# A nanobody against an AIG2-like protein

The target, an AIG2-like family protein from Paracoccaceae: MHYFAYGNLMDIDLMQSSCPSARPVAVARLDGYELRFVKCTDTAHGGCTLIEDPAAVTWGVHYEMSEQDRAALDDSAGVKERRWALKPVVVKGLDGNDYQTVTYYIPDDRGPHKPTDSYVGPIYKGAEALNLPADYRNRLRTIIDEALATGA

The starting nanobody: QVQLVESGGGLVQAGGSLRLSCAASRRLSSLFVMAWFRQAPGKEREFVAKILIGGGSTTYGDSVKGRFTISRDKGKNTVYLQMDSLKPEDTAVYYCAAKDITNFLVDSDEYDYWGQGTQVTVSS

Folding the sequences together gives this model.
Amino acid sequence: MHYFAYGNLMDIDLMQSSCPSARPVAVARLDGYELRFVKCTDTAHGGCTLIEDPAAVTWGVHYEMSEQDRAALDDSAGVKERRWALKPVVVKGLDGNDYQTVTYYIPDDRGPHKPTDSYVGPIYKGAEALNLPADYRNRLRTIIDEALATGA
Amino acid sequence: QVQLVESGGGLVQAGGSLRLSCAASRRLSSLFVMAWFRQAPGKEREFVAKILIGGGSTTYGDSVKGRFTISRDKGKNTVYLQMDSLKPEDTAVYYCAAKDITNFLVDSDEYDYWGQGTQVTVSS
Repeated sequence: MHYFAYGNLMDIDLMQSSCPSARPVAVARLDGYELRFVKCTDTAHGGCTLIEDPAAVTWGVHYEMSEQDRAALDDSAGVKERRWALKPVVVKGLDGNDYQTVTYYIPDDRGPHKPTDSYVGPIYKGAEALNLPADYRNRLRTIIDEALATGA
Repeated sequence: QVQLVESGGGLVQAGGSLRLSCAASRRLSSLFVMAWFRQAPGKEREFVAKILIGGGSTTYGDSVKGRFTISRDKGKNTVYLQMDSLKPEDTAVYYCAAKDITNFLVDSDEYDYWGQGTQVTVSS
């Protein structure tokens, strides 16, 4: 089973604590999407989503994992409740390969979400450990800083 | 399900010390955040302190920084709040709360589990 992580599950240690069978295959990019933080259908909750932007690129890591671990991840994401939904995507690996994979997005965006420190810490840790492009890491910091400035 | 039980509250003189305990009904994984909140009559609930069980990272509210210390036991099913240099303004019901951060896709600033609270009264 395949999964493209662009949020806090880019932290491989965190990913493997949730999904023990998960193995990183490639650092990869998804063209035409930008990461945002939004509330899901239950507005007490939120997280990372993708919005269409033809000029944007979102970087992350493509994983392989067992069917059991992928099913557990879907349950955690609330896929049956449509908190997150599955999106088939093609990501371009730094290894020169294209990967047909899946990722999560929030189908019912209920407005901006201010992320917690425990949610963003692994995003930064993962981005650094994966050595994502410097321009993207700067863009990611800007996105997170803007989300942290959301409402008070 | 996790049940949280606070203990160690009571009456103490200003300038004194008190230690609160929060016992969880089971051992908590490294992917839990444990916190203390307090609420005085007629006031909003106030954040006091939090600790990440796995890493031991701590954060304190401005009103208690330098006087209160949050810690955990080796079994990771009990957290403590050491309260020193107590003031009458520290009088409140103190609540233990826990948040399971194992579900990494879902973020919330709400805590999942709450204790019933323990009264702390600081007399002048």

## The site

Structures and binding effects here were computed, not measured in a laboratory. Numbering runs sequentially along each chain, without an antibody scheme.

The site joined helical target residues, including L9, L14, S76 and D117 to Y119, with loops carrying H45, W84 and H113 to T116. The binder engaged it mainly through CDR3: F104 and L105 lay against target leucines, V106 against H45 and W84, and D107 hydrogen-bonded to G46, H113 and T116. In CDR2, K50 formed a salt bridge with target D117.

Each step altered the binder and was compared with the baseline, the best design up to then.

## CDR3 and the helical face

With N103S+F104N engineered into the binder, the target was predicted to find it a looser partner. N103 had hydrogen-bonded to the backbone of target S76, and F104 had covered L9, L14 and S18. The variant could not be placed reliably. Losing a hydrophobic ring beside leucines may have hurt, but neither swap was tested alone.

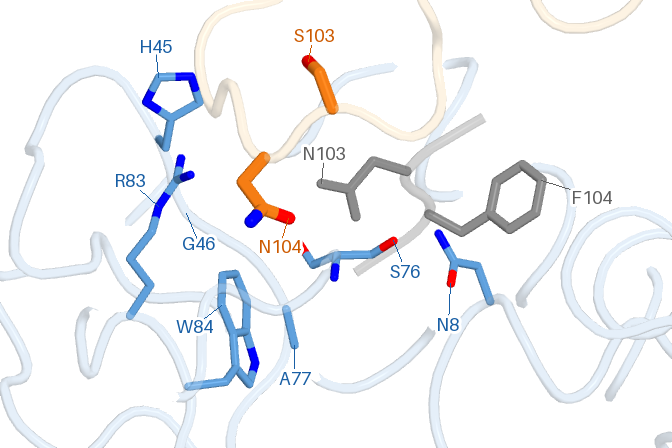
N103S+F104N overlaid on the earlier complex near target N8, S76 and A77, with old side chains gray, new ones orange and target residues blue. Throughout, dashed lines are the polar contacts of just the one model drawn; the discussion ignores those that don't recur across predictions.

Carrying V106A, the binder was predicted to bind better, and it became the baseline. Alanine still met target H45 and W84, as valine had. Elsewhere, binder F32 gained L14 and S118, and K50 bonded to S118, although some CDR3 contacts with S76, L73 and A44 lapsed. The smaller side chain probably let the nanobody settle differently.

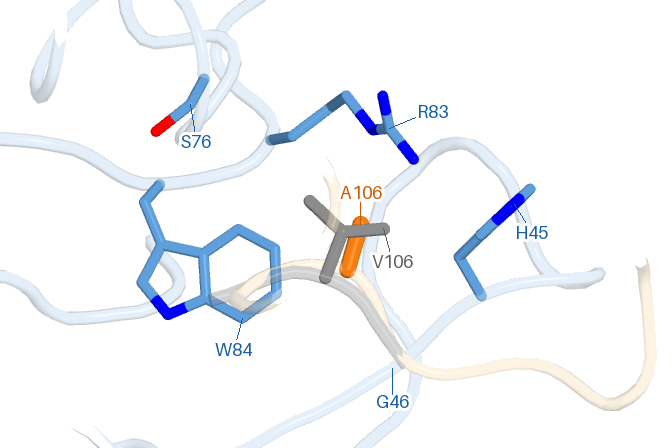
V106A beside target H45, G46 and W84.

With G55E+L105V, the modelled complex seemed more loosely bound, and the pair was dropped. In CDR2, glycine had grazed target K125, while glutamate found no lasting partner. The shorter V105 exchanged target L9 for W84, keeping A77, Y104 and the backbone bond to Y119. Binder F32 also left L14 and S118, so the cost could not be assigned to one swap.

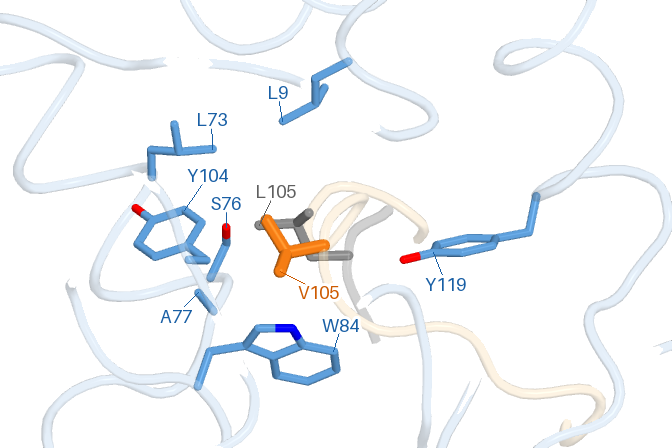
L105V among target L9, A77, W84, Y104 and Y119.

Due to I101P+T102I, the predicted interaction was undermined, leaving the baseline in place. In CDR3, I101 had rested on target S18 and T102 had brushed S76. No dependable arrangement emerged for the variant. Proline restricts the backbone and might have distorted the loop, though that remained conjecture.

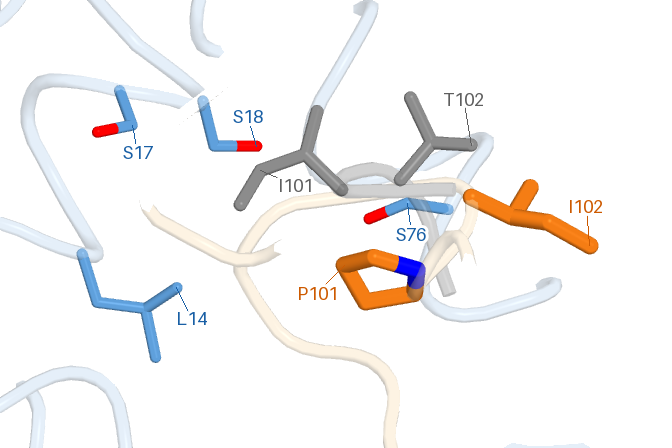
I101P+T102I overlaid on the earlier complex near target S17, S18 and S76.

## Around target L14 and K125

Given F32Y+G55E+F104V, the binder was predicted to be a tighter partner, and all three swaps were kept. In CDR1, tyrosine preserved the ring's contact with target L14 and added a hydrogen bond to the S118 backbone, as its hydroxyl allows. E55 now lay against target K125. V104 gave up S18 and L73 but retained L9, L14 and the backbone bond to N8, while binder L105 regained L73. The credit belonged to the combination.

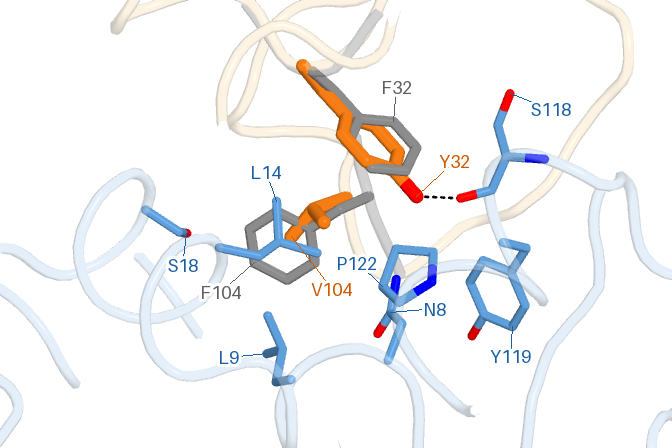
F32Y and F104V near target N8, L9, L14 and S118.

Carrying S29A, the binder was expected to bind much like the baseline, which stayed. Serine and alanine at this CDR1 position both only skimmed target S17, suggesting that the hydroxyl contributed little.

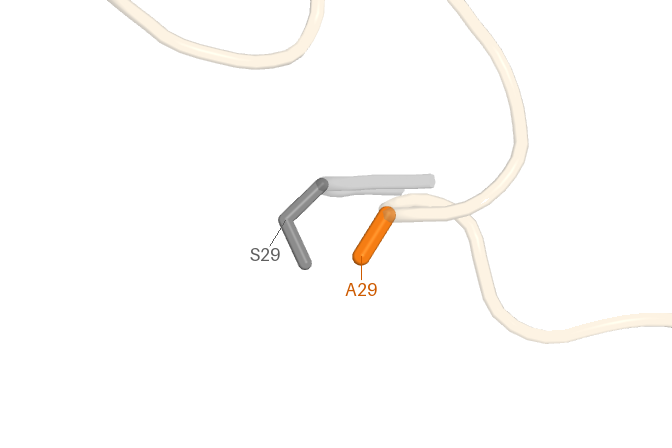
S29A, with no target residue close enough to be drawn.

With E55D+V104K, the complex seemed less tightly bound in the model, and the swaps were discarded. D55 turned the contact with target K125 into a salt bridge, and K104 added a hydrogen bond to S18 while keeping valine's partners. Binder L105 lost L73. The new polar bonds may not have repaid the cost of placing a charge against target L9 and L14.

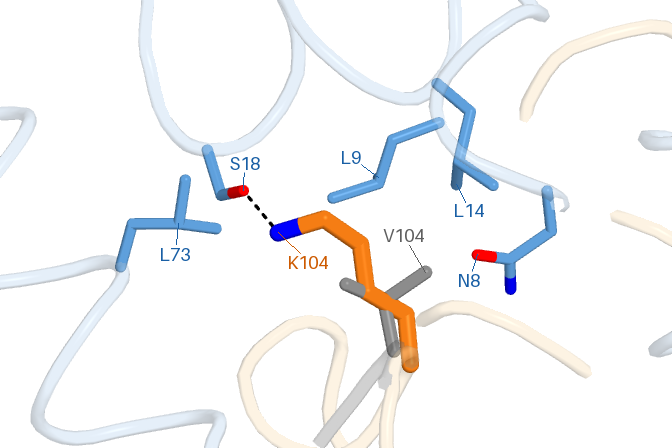
V104K beside target N8, L9, L14 and S18.

Due to I101M+V104N+A106V, the computed interaction was severely undermined, and the baseline stood. M101 touched target S17 and S18 as isoleucine had. N104 bonded to S18 but abandoned L9 and L14. V106 still met H45 and W84, while binder S108 lost its bond to the A44 backbone. Uncovering the leucines and reversing the favorable V106A were both plausible causes.

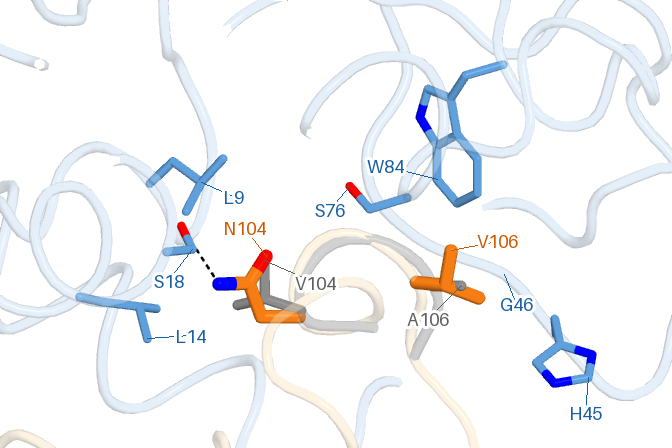
V104N and A106V near target L9, L14, S18, H45 and W84.

With Y32F+E55T+V104F built in, the target was predicted to find the binder a far looser partner, and none was retained. F32 lost its hold on target L14 and S118, and T55 slipped from K125. F104 kept N8 and L9 but traded L14 for S18. Neither 32 nor 104 now covered L14, which may explain part of the decline.

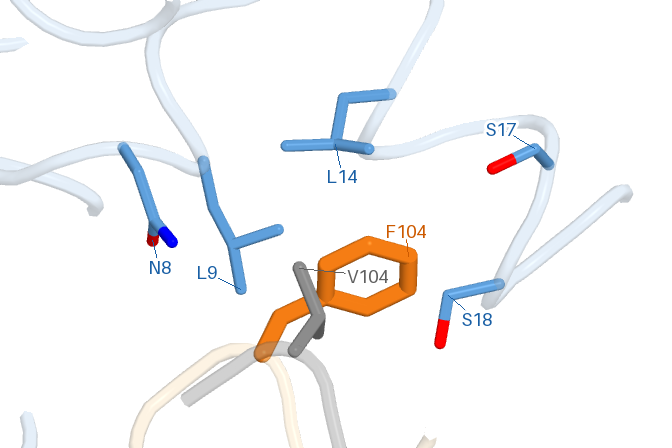
V104F near target N8, L9, L14 and S18.

## The CDR3 flanks and the T116 loop

Carrying D109Q, the binder was predicted to bind about as well as the baseline, which was unchanged. Aspartate had scarcely reached target T116, whereas glutamine hydrogen-bonded to the K114 backbone. At this edge of the site, the bond may simply have replaced one with water.

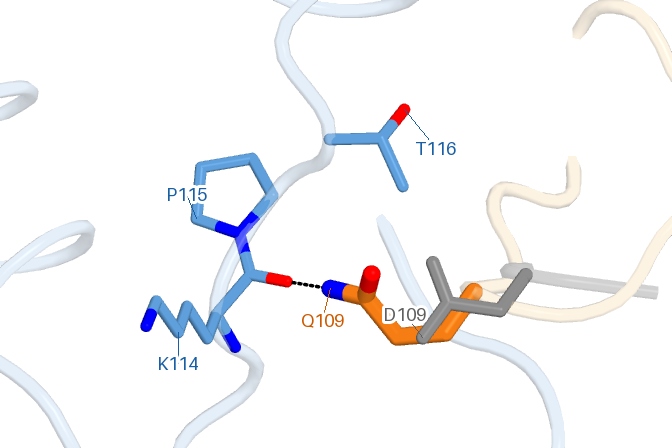
D109Q beside target K114, P115 and T116.

With K99Q, the modelled complex seemed more tightly bound, making this the new baseline. Neither lysine nor glutamine at the start of CDR3 held a persistent target contact. Binder T102 settled onto target S76 as I101 eased off S18. The contacts did not explain the gain, which may have come indirectly through charge or loop shape.

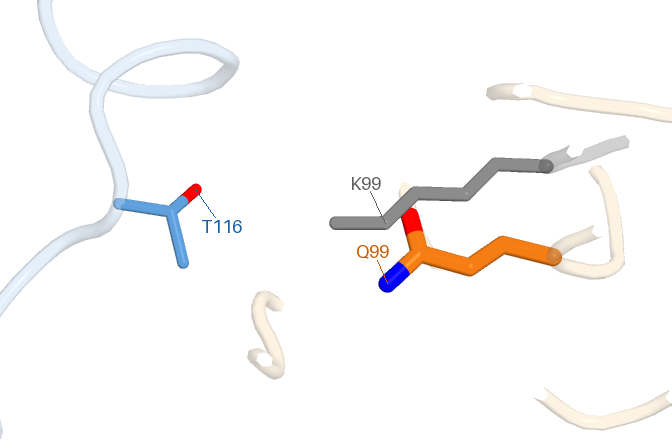
K99Q with target T116 nearby.

Due to D107E, the predicted interaction was greatly weakened, and aspartate stayed. Glutamate preserved the contacts with target G46, H113, T116 and Y119 and even added P115. However, binder K50 shifted to T116, losing its D117 salt bridge and S118 bond, and Y32 lost its bond to S118 too. One extra methylene apparently displaced the neighboring network.

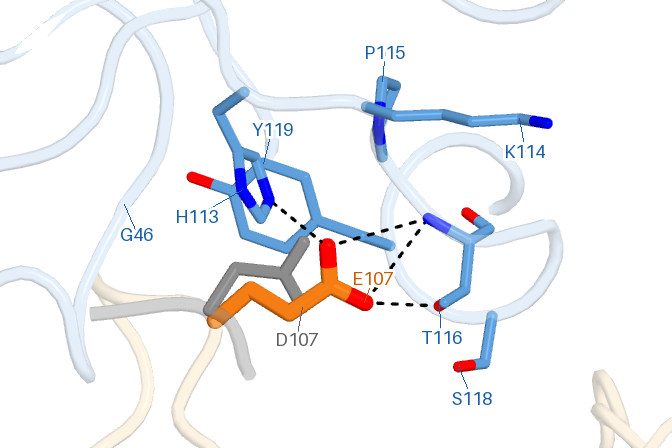
D107E among target G46, H113, P115, T116 and Y119.

Given L105V+D109H, the binder was predicted to be a tighter partner for the target, and both swaps were carried forward. V105 left target L9, L73 and Y104 for S76 and W84, keeping A77 and the backbone bond to Y119. H109 bonded to the K114 backbone and lay against T116, which aspartate had only grazed. L105V had earlier appeared in a losing pair, so either its value depended on context or histidine supplied the gain.

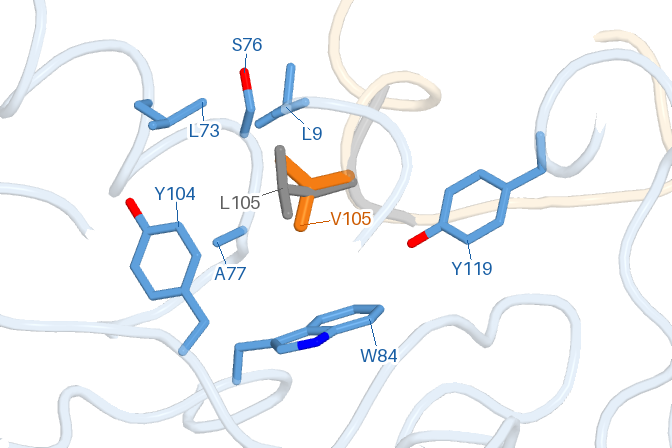
L105V among target L73, S76, A77, W84 and Y119.

## The S118 and H45 contacts

Carrying Y32H, the binder was predicted to bind worse, so tyrosine remained. Histidine made only glancing contact with target L14 and lost the bond to the S118 backbone. This lone swap suggested that tyrosine's larger ring and reach let it serve both partners.

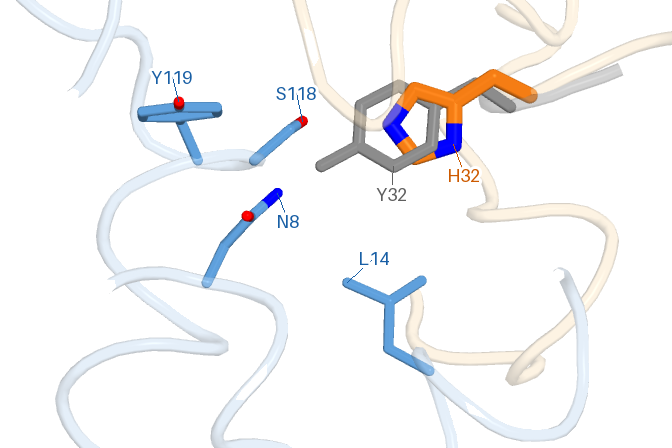
Y32H near target L14, S118 and Y119.

With Y32D+I101V+S108Y, the complex seemed far more loosely bound in the model, and the variant was set aside. Y32 had linked target L14 and S118, I101 had skirted S18 and S76, and S108 had bonded to the A44 backbone beside H45. The variant's placement was uncertain, so a charge near L14 and crowding near H45 were only possible explanations.

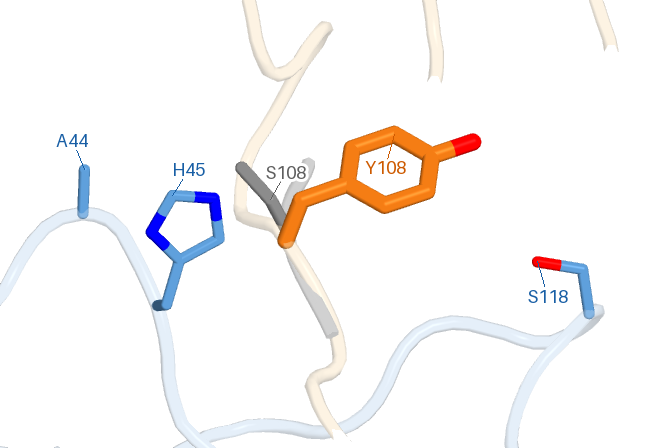
S108Y near target A44, H45 and S118.

Due to A106Y+D107V, the computed interaction was sharply undermined, and the baseline held. A106 had fitted against target H45 and W84, and D107 had hydrogen-bonded to G46, H113 and T116. No trustworthy complex was obtained. Tyrosine probably demanded too much room, and valine's side chain cannot hydrogen-bond, but their effects were not separated.

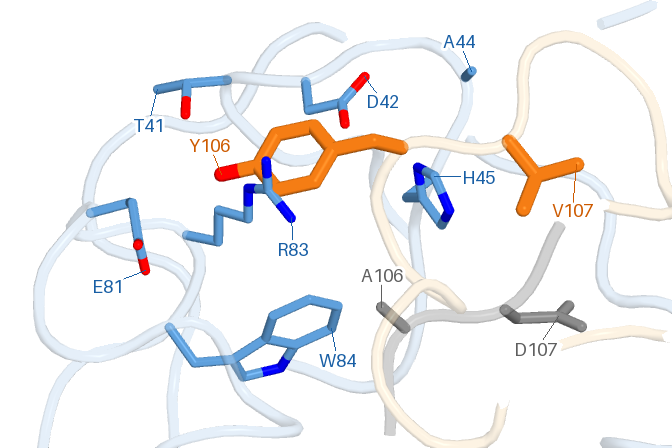
A106Y+D107V overlaid on the earlier complex near target A44, H45 and W84.

## The assembled interface

The best design carried F32Y+G55E+K99Q+F104V+L105V+V106A+D109H. It was predicted to bind far better than the starting nanobody, with a confidently modelled interface.

Its sequence: QVQLVESGGGLVQAGGSLRLSCAASRRLSSLYVMAWFRQAPGKEREFVAKILIGEGSTTYGDSVKGRFTISRDKGKNTVYLQMDSLKPEDTAVYYCAAQDITNVVADSHEYDYWGQGTQVTVSS

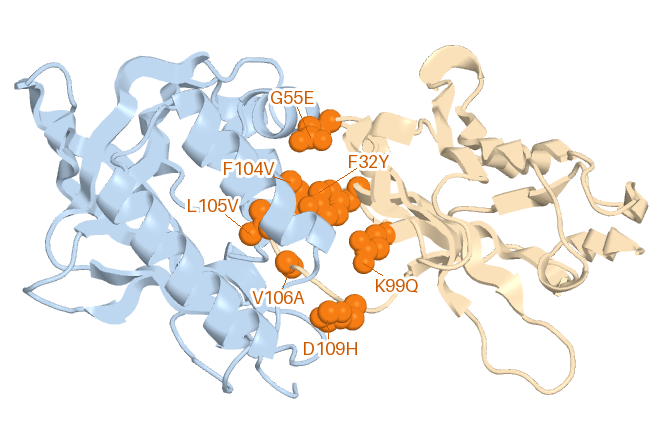
The final complex, with the target pale blue, the binder pale orange and side chains that differ from the start as orange spheres.

## What the target wants

The predictions favored a compact, nonpolar stretch at binder positions 104 to 106. Valine at 104 covered target L14, valine at 105 met S76, A77 and W84, and alanine at 106 fitted H45 and W84. Their backbone also mattered as a contact surface, bonding to target N8 and Y119. Only the alanine was tested alone.

Around this stretch, the models favored precise polar spacing: binder D107 against target G46, H113 and T116, K50 paired with D117, and Y32 spanning L14 and S118. At the edges, the best design placed binder S108 by target A44, H109 by K114 and T116, and E55 in a salt bridge with K125, although near the like-charged D11. Glutamine was preferred to lysine at 99 without touching the target steadily.

The predictions argued against lengthening 107, enlarging 106 or replacing Y32 and, on evidence from combined swaps, against polar or charged side chains at 104. An added hydrogen bond or salt bridge did not by itself signal a better design.